# Side-chain swaps in a minibinder against a Pseudomonas methyltransferase

The target, a class I SAM-dependent methyltransferase from Pseudomonas (possibly one domain of it): AQQDKFRHLCRKLRLQPGEYLLDVGCGWGGLARFAGREFGVKVFGITLSKEQLALARERVTAEGLEDQVDLQLLDYRDLPQDGRFDKVVSVGMFEHVGHANLAEYCKTLFGAVREGGLVMNHGITAKHTDGRPVGRGAGEFIERY

The starting minibinder, 65 residues long: QNEEEEEEILSKLSEDEREIVKIVLEAFKSSPKRVDTVILDNDVVLQRDKNGNVFIMSLEDFLKQ

Folding the sequences together gives this model.
Amino acid sequence: AQQDKFRHLCRKLRLQPGEYLLDVGCGWGGLARFAGREFGVKVFGITLSKEQLALARERVTAEGLEDQVDLQLLDYRDLPQDGRFDKVVSVGMFEHVGHANLAEYCKTLFGAVREGGLVMNHGITAKHTDGRPVGRGAGEFIERY
Amino acid sequence: QNEEEEEEILSKLSEDEREIVKIVLEAFKSSPKRVDTVILDNDVVLQRDKNGNVFIMSLEDFLKQ
């Protein structure tokens, strides 16, 4: 179920104990708490929802994870660009930022992660019940240079 | 070879997914050479080697490294 999804994401990230993970759009803190507990990482999670943040912090405290999981009210545009994070995970944010802002969003995440770091952007395809795509494609291969 | 493998990976994507990959790839190429790996949820991995070259690989191949 949901814990299996979190485990799969954390394995894709190759999380190692002691690494510093940025969780962009951390919601109720589920992934952040899972990663901290099960993979021994430090997590900095951000959200724009005061309501989600308050509950998520209560859950961090209830699970004894305060030393590993730090959740804050912060716009991703204000993330430090000094490469302090080892890895970044972003779940479901592509839909919120939209195609027009996607390049800027990605570059902001790249600036937050260290040299040799890893960025995961999950949820790039929105679920659609009527078969229409969320964005538009050109149908051509991306030239690599 | 790598180009054939990249075409195989891209051919499995919807038009929307290809557009997203194109946008992310261009952002990745134009960014400081700090980040060397981007994983997308359609199991596409963008990777920069030690020479700065950017290429596309499957998640399966990435995890074997």
């Amino acid at each position: 179920a949901q814990q299996d999804k979190f485990r799969h994401l954390c394995r894709k990230l190759r999380l190692q104990p002691g690494e510093y993970l940025l969780d962009v759009g951390c919601g109720w803190g589920g992934l952040a708490r899972f990663a901290g507990r099960e993979f021994g990482v430090k997590v900095f999670g951000i959200t724009l929802s005061k309501e989600q943040l308050a509950l998520a912090r209560e859950r961090v405290t209830a699970e004894g994870l305060e030393d590993q999981v730090d959740l804050q009210l912060l716009d991703y545009r204000d993330l430090p660009q000094d490469g302090r994070f080892d890895k970044v995970v972003s779940v479901g944010m592509f839909e919120h930022v939209g195609h027009a802002n996607l390049a800027e969003y990605c570059k902001t995440l790249f600036g937050a992660v260290r040299e040799g770091g890893l960025v995961m952007n999950h949820g790039i395809t929105a679920k659609h019940t009527d078969g229409r795509p969320v964005g538009r494609g050109a149908g051509e291969f991306i030239e690599r240079y | 070879q790598n180009e054939e493998e990249e075409e195989e990976i891209l051919s499995k994507l919807s038009e929307d997914e290809r557009e997203i990959v194109k946008i992310v790839l261009e952002a990745f190429k134009s960014s400081p050479k700090r980040v060397d790996t981007v994983i997308l949820d359609n199991d596409v991995v963008l990777q920069r080697d030690k020479n700065g070259n950017v290429f596309i690989m499957s998640l399966e191949d990435f995890l074997k490294q």

In the starting model, the binder's second helix lay against target Phe94, His99, Leu102 and Phe110. The following loop crossed target residues 111–117, and the binder's first strand paired with the target strand at Val119 and Asn121. Its last helix reached target Lys12 and Arg14.

All structures and binding effects described here were computed, and would need confirming by experiment. Each candidate was made from the template, meaning the best design up to that point.

## Candidate 1: E6L, E17D, T37P

Binder Thr37, in the first strand, touched target Leu118 and paired with Val119. Binder Glu17 grazed target Thr125, and Glu6 had no steady partner. The swaps were predicted to be deleterious and were dropped. Pro37 kept both contacts, but the binder shifted. Proline suits a paired strand poorly and was the likeliest cause.

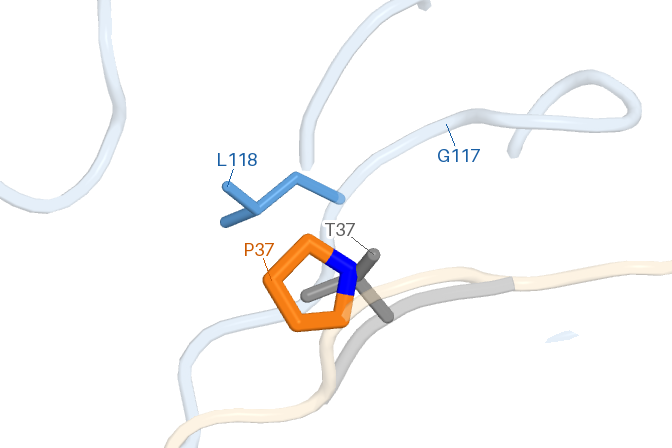
T37P beside target Gly117 and Leu118, with the old side chain gray, the new one orange and target residues blue. Throughout, dashed lines are the polar contacts of just the one model drawn; the description keeps to bonds found in a majority of the models.

## Candidate 2: L10F, I39T

The binder's strand residue Ile39 rested on target Leu118 and Met120, while its Leu10 made no steady contact. This candidate came out behind in the prediction. Thr39 preserved the backbone pairing but lost both nonpolar contacts, suggesting that it was too small and polar for this patch.

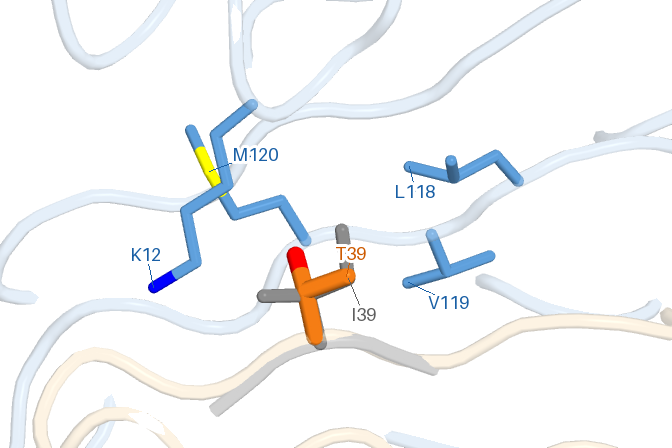
I39T with target Lys12, Leu118, Val119 and Met120.

## Candidate 3: I20T, F28M, D41S

In the binder's second helix, Ile20 touched target Phe94, His99, Leu102 and Ile124, and Phe28 met Phe110. Binder Asp41, just past the strand, lay along target residues 121–124. The predicted effect was positive, and this became the template.

The binder shifted, with Thr20 hydrogen-bonding to target His99 and Ser41 to Glu95 and Asn121, while Met28 stayed on Phe110. Small hydroxyl side chains may have matched these polar groups better, though no swap was tested alone.

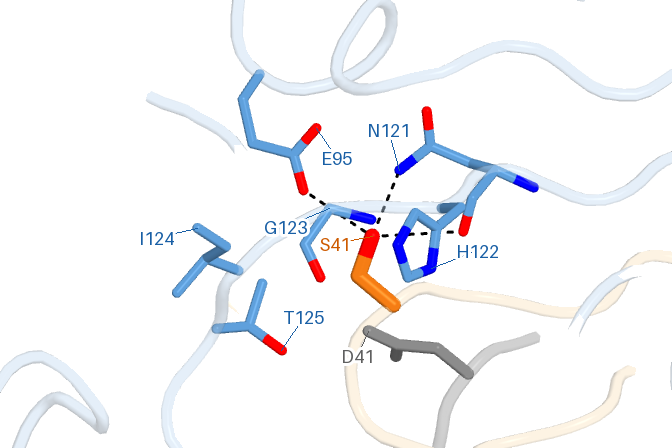
D41S among target Glu95, Asn121, His122, Gly123, Ile124 and Thr125.

## Candidate 4: E19R, I39L

Binder Glu19 leaned on target His99, and Ile39 on Leu118 and Met120. The pair was predicted to be neutral, so the template stood. Both replacements kept those contacts, and Leu39 also reached target Lys12. An aliphatic side chain of equal size apparently served as well as isoleucine.

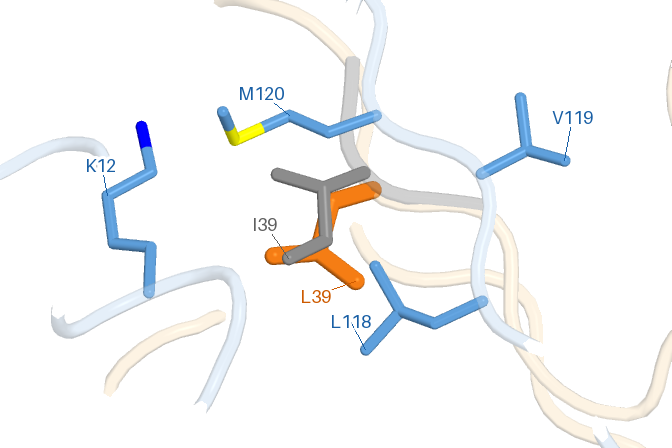
I39L with target Lys12, Leu118, Val119 and Met120.

## Candidate 5: T37V, F62W

Binder Thr37 lay against target Leu118, while Phe62, in the binder's last helix, met Arg14. The swaps were predicted to be harmless but were not adopted. Val37, shaped much like threonine, retained the strand's hydrogen bonds, which probably explained the tolerance. Trp62 added contact with target Leu118 without evident benefit.

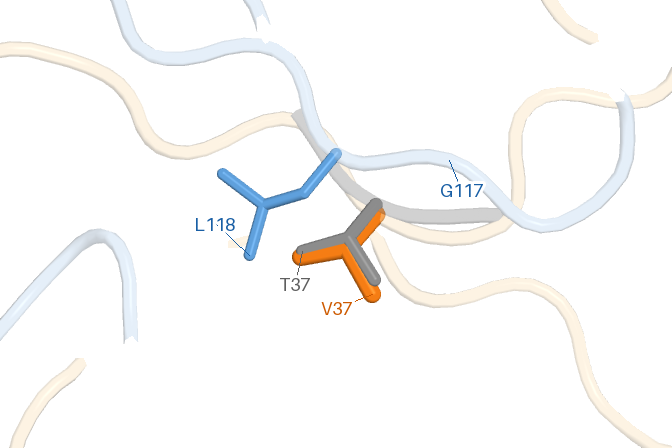
T37V next to target Gly117 and Leu118.

## Candidate 6: K12R, E17M, Q65N

The binder's own Lys12 had no steady partner, and its Glu17 and Gln65 only brushed target Ala126 and Arg14, respectively. The candidate came out level in the prediction, leaving the template unchanged. Of the new residues, only Asn65 kept even a faint contact, so these positions seemed peripheral.

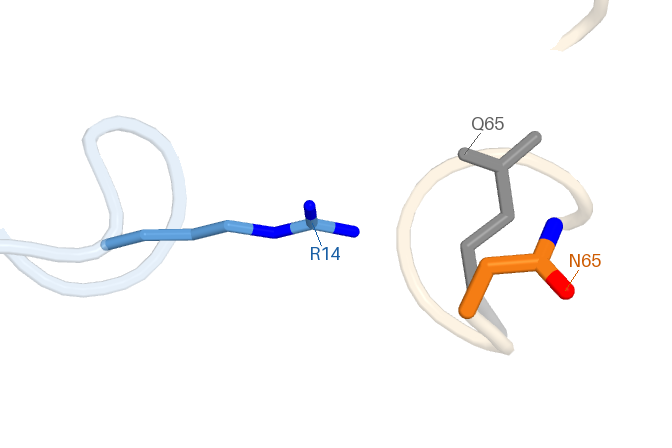
Q65N near target Arg14.

## Candidate 7: E4A, L59I

Binder Leu59, in the last helix, touched target Lys12, whereas Glu4, in the first, made no lasting contact. The result was expected to be a stronger binder, and both swaps were carried forward. Ile59 still met target Lys12, and Ala4 remained unengaged. Elsewhere, binder Lys33 gained hydrogen bonds to the backbone of target Phe110, Gly111 and Val113. Contacts at the swapped positions did not explain the gain.

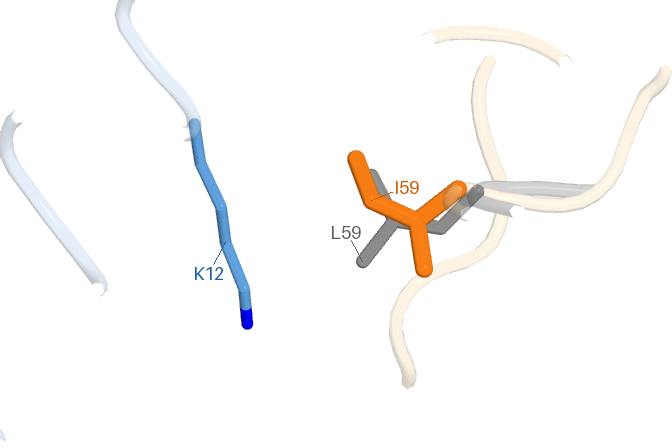
L59I beside target Lys12.

## Candidate 8: E19K, V35P, T37V

Val35, in the binder's loop, touched only target Phe110. Binder Glu19 met target His99, and Thr37 met Leu118. Together the swaps were predicted to be beneficial, giving a new template.

Pro35 nestled against target Phe110, Val113, Gly117 and Val119, while Lys19 and Val37 kept their predecessors' contacts. The loop's hydrogen bonds rearranged: binder Arg34 gained the backbone of target Gln81 and Gly111, and Lys33 traded Phe110 and Gly111 for Gly116. Proline's ring may have fixed the loop in a complementary shape, although the credit belonged to the set.

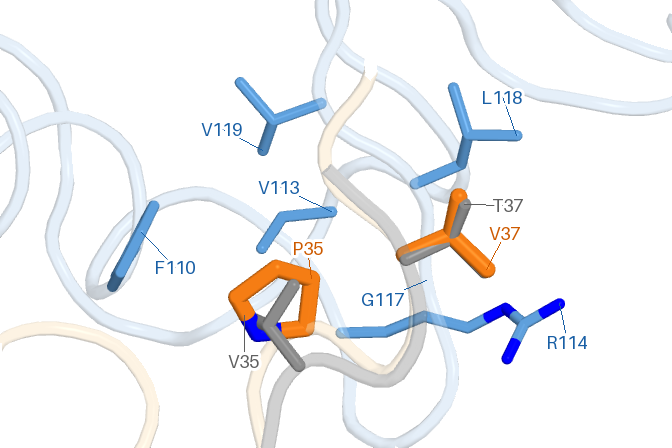
V35P and T37V with target Phe110, Val113, Arg114, Gly117, Leu118 and Val119.

## Candidate 9: P35R, I39T, Q65I

Binder Pro35 occupied the patch around target Phe110 and Val113, Ile39 covered Lys12, Leu118 and Met120, and Gln65 grazed Arg14. The predicted effect was strongly negative. The binder moved, leaving Arg35 touching only target Gly116 and Thr39 without its backbone pairing; Ile65 stayed marginal. Since I39T had kept that pairing in candidate 2, a long, charged residue at a nonpolar site probably added to the damage.

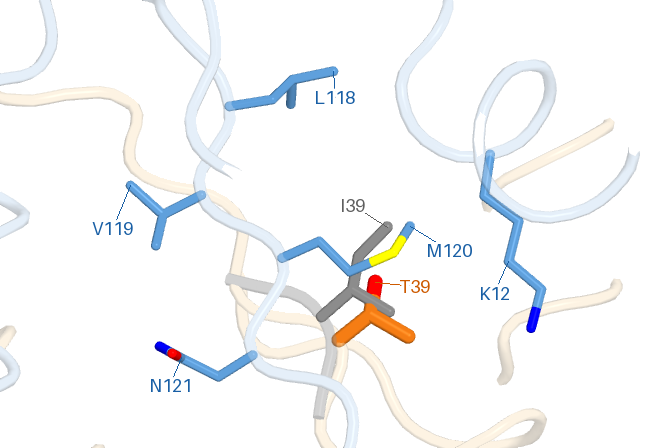
I39T with target Lys12 and the stretch from Leu118 to Asn121.

## Candidate 10: S31H, V37A

Ser31 in the binder's loop skimmed target Phe110, while Val37 touched Leu118 and paired with Gly117 and Val119. This candidate was expected to be a weaker binder. His31 made fuller contact with Phe110, but Ala37 lost both Leu118 and the bond to Gly117. The strand may have needed a β-branched residue here, as threonine and valine are and alanine and proline are not.

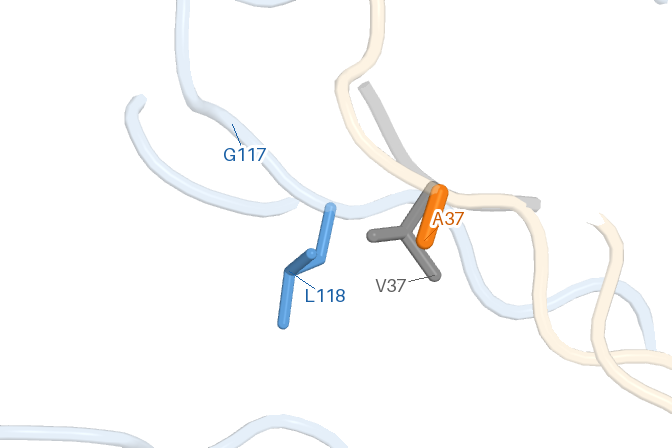
V37A beside target Gly117 and Leu118.

## Candidate 11: D36K, I39M

Binder Asp36 sat against target Gly116 and paired with Gly117, and Ile39 touched Lys12, Leu118 and Met120. The swaps were predicted to be harmful. Both new residues kept these contacts, yet binder Lys33 and Arg34 lost hydrogen bonds to target Gly116 and Gln81. Either the charge reversal or methionine's flexibility could have unsettled the loop.

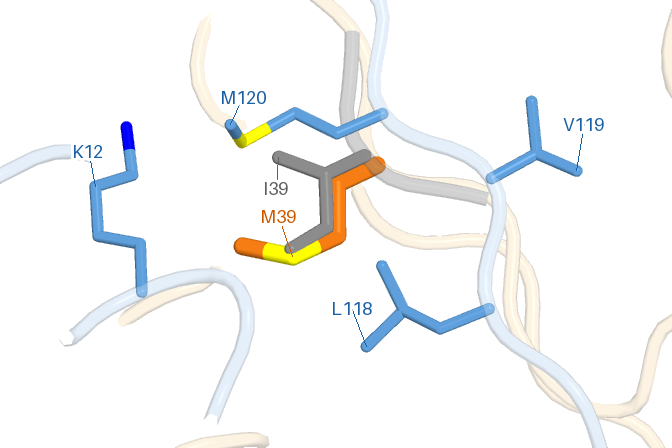
I39M with target Lys12, Leu118, Val119 and Met120.

## Candidate 12: P35A, Q65L

Binder Pro35 contacted target Phe110, Val113, Gly117 and Val119, while the terminal Gln65 hardly reached Arg14. The prediction put this candidate behind the template. Ala35 retained only Phe110, and Leu65 remained marginal. Like valine and arginine, alanine apparently could not reproduce the fit of proline's ring.

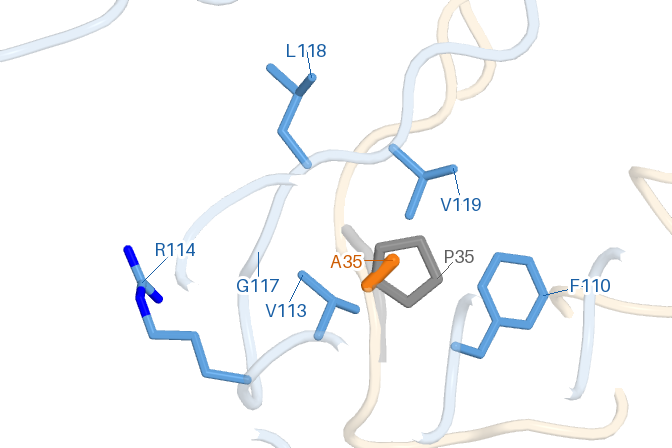
P35A with target Phe110, Val113, Arg114, Gly117, Leu118 and Val119.

## Candidate 13: R34F, I59H, F62S

Binder Arg34 hydrogen-bonded to the backbone of target Gln81, Phe110, Gly111 and Val113. Binder Ile59 touched target Lys12, and Phe62 lay against Arg14 and Leu118. The combination was predicted to be severely deleterious.

In the shifted complex, Phe34 touched only target Phe110. His59 kept Lys12, and Ser62 hydrogen-bonded to Arg14 but lost Leu118. A phenyl ring cannot donate hydrogen bonds as arginine does, a plausible cause, though the lost bulk at position 62 may also have counted.

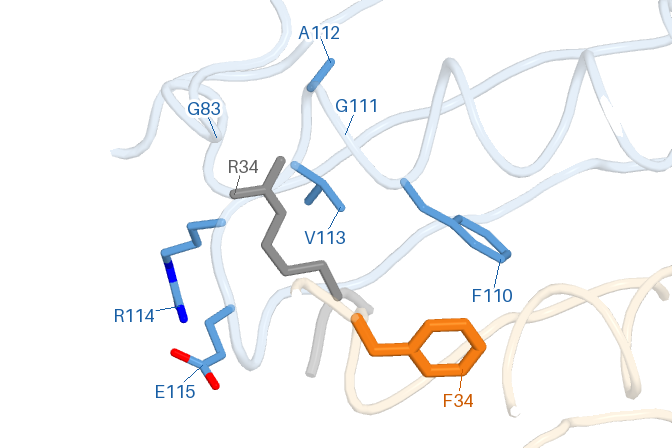
R34F with target Gly83 and the stretch from Phe110 to Glu115.

## Candidate 14: K19E, D43G, F62W

Asp43, in the binder's second strand, formed a salt bridge with target Lys12. Binder Lys19 touched target His99, and Phe62 met Arg14 and Leu118. The predicted effect was negative. Glu19 and Trp62 preserved their contacts, but Gly43 made none. Tryptophan had been tolerated in candidate 5, so suspicion fell on the missing salt bridge, glycine's flexibility or the charge reversal at position 19.

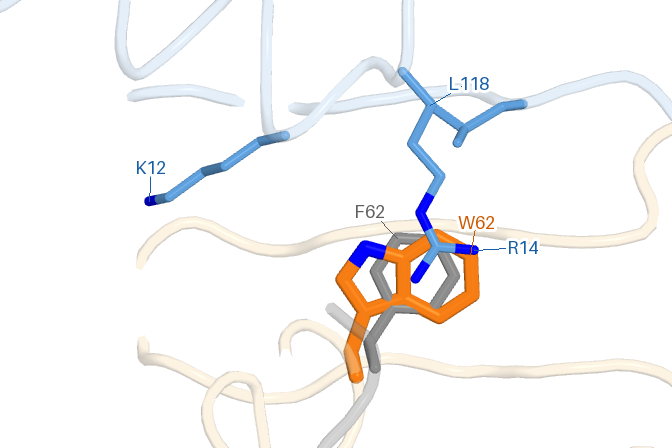
F62W near target Lys12, Arg14 and Leu118.

## Candidate 15: K19Q, F62Q

Binder Lys19 rested on target His99, and Phe62 spanned Arg14 and Leu118. Replacing both with glutamine was expected to give a weaker binder. Gln19 stayed on His99, while Gln62 hydrogen-bonded to Arg14 and gave up Leu118. As with serine, a polar bond seemed a poor substitute for an aromatic surface, although neither swap was isolated.

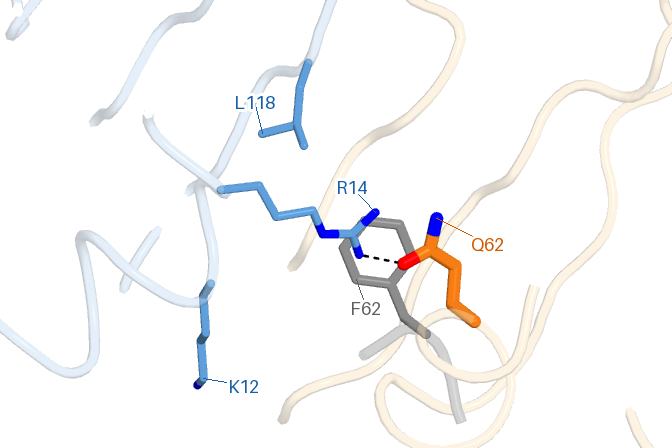
F62Q near target Lys12, Arg14 and Leu118.

## Candidate 16: D16T, V38Y

Binder Asp16, in the second helix, met target His99, and the strand residue Val38 touched target Phe94 and Phe110. The swaps were predicted to be neutral and were not kept. Thr16 behaved like aspartate. Tyr38 left Phe94, kept Phe110, reached target Cys106 and Val119, and hydrogen-bonded to Asn121. Losses elsewhere, including binder Arg34's bond to target Gln81, may have offset these additions.

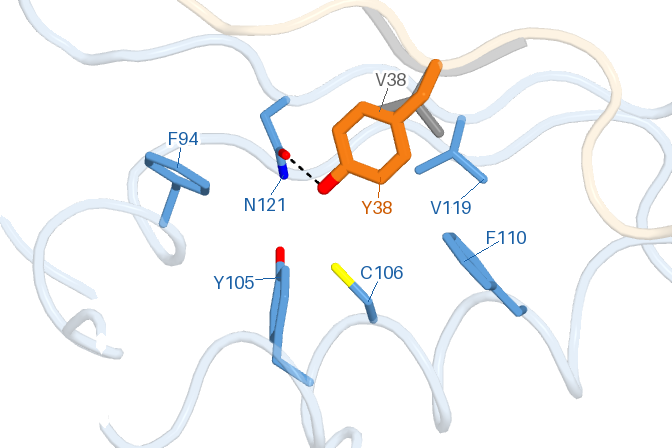
V38Y among target Phe94, Tyr105, Cys106, Phe110, Val119 and Asn121.

## The final design and the target's preferences

Candidate 8 was the best design and came out far ahead of the start in the prediction, with a confidently modelled interface. It carried E4A, E19K, I20T, F28M, V35P, T37V, D41S and L59I.

Its sequence: QNEAEEEEILSKLSEDERKTVKIVLEAMKSSPKRPDVVILSNDVVLQRDKNGNVFIMSIEDFLKQ

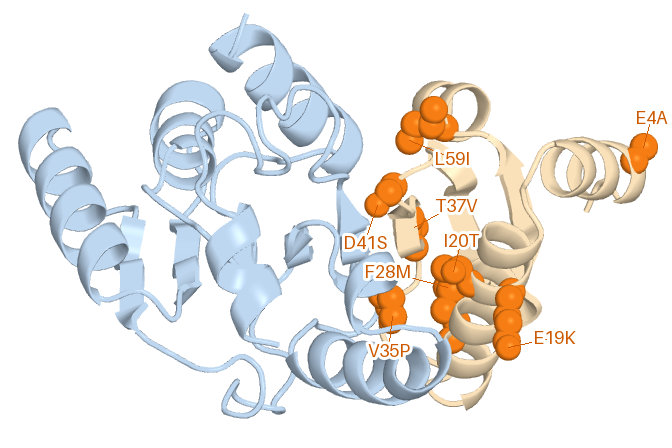
The final complex, with the target pale blue, the binder pale orange and side chains that differ from the start as orange spheres.

The predictions favored a binder whose loop and strand followed the target's backbone closely. In the loop, that meant arginine at position 34 to donate hydrogen bonds and proline at 35 to fit against target Phe110, Val113 and Val119. In the strand, it meant valine or threonine at 37 and isoleucine or leucine at 39, covering target Leu118 and Met120. Position 38 accepted valine or tyrosine.

Around this core, the favored binder offered small hydroxyl groups at 20 and 41 to target His99, Glu95 and Asn121, and a nonpolar helix face to Phe94, Leu102 and Phe110. It kept Asp43 opposite target Lys12 and an aromatic ring at 62 over target Arg14 and Leu118.

The predictions disfavored designs that replaced binder Arg34, Pro35 or Asp43, or that put proline or alanine at 37, threonine at 39, or serine or glutamine at 62. They also disfavored D36K combined with I39M. Because every candidate combined swaps, each single-position preference remained an inference.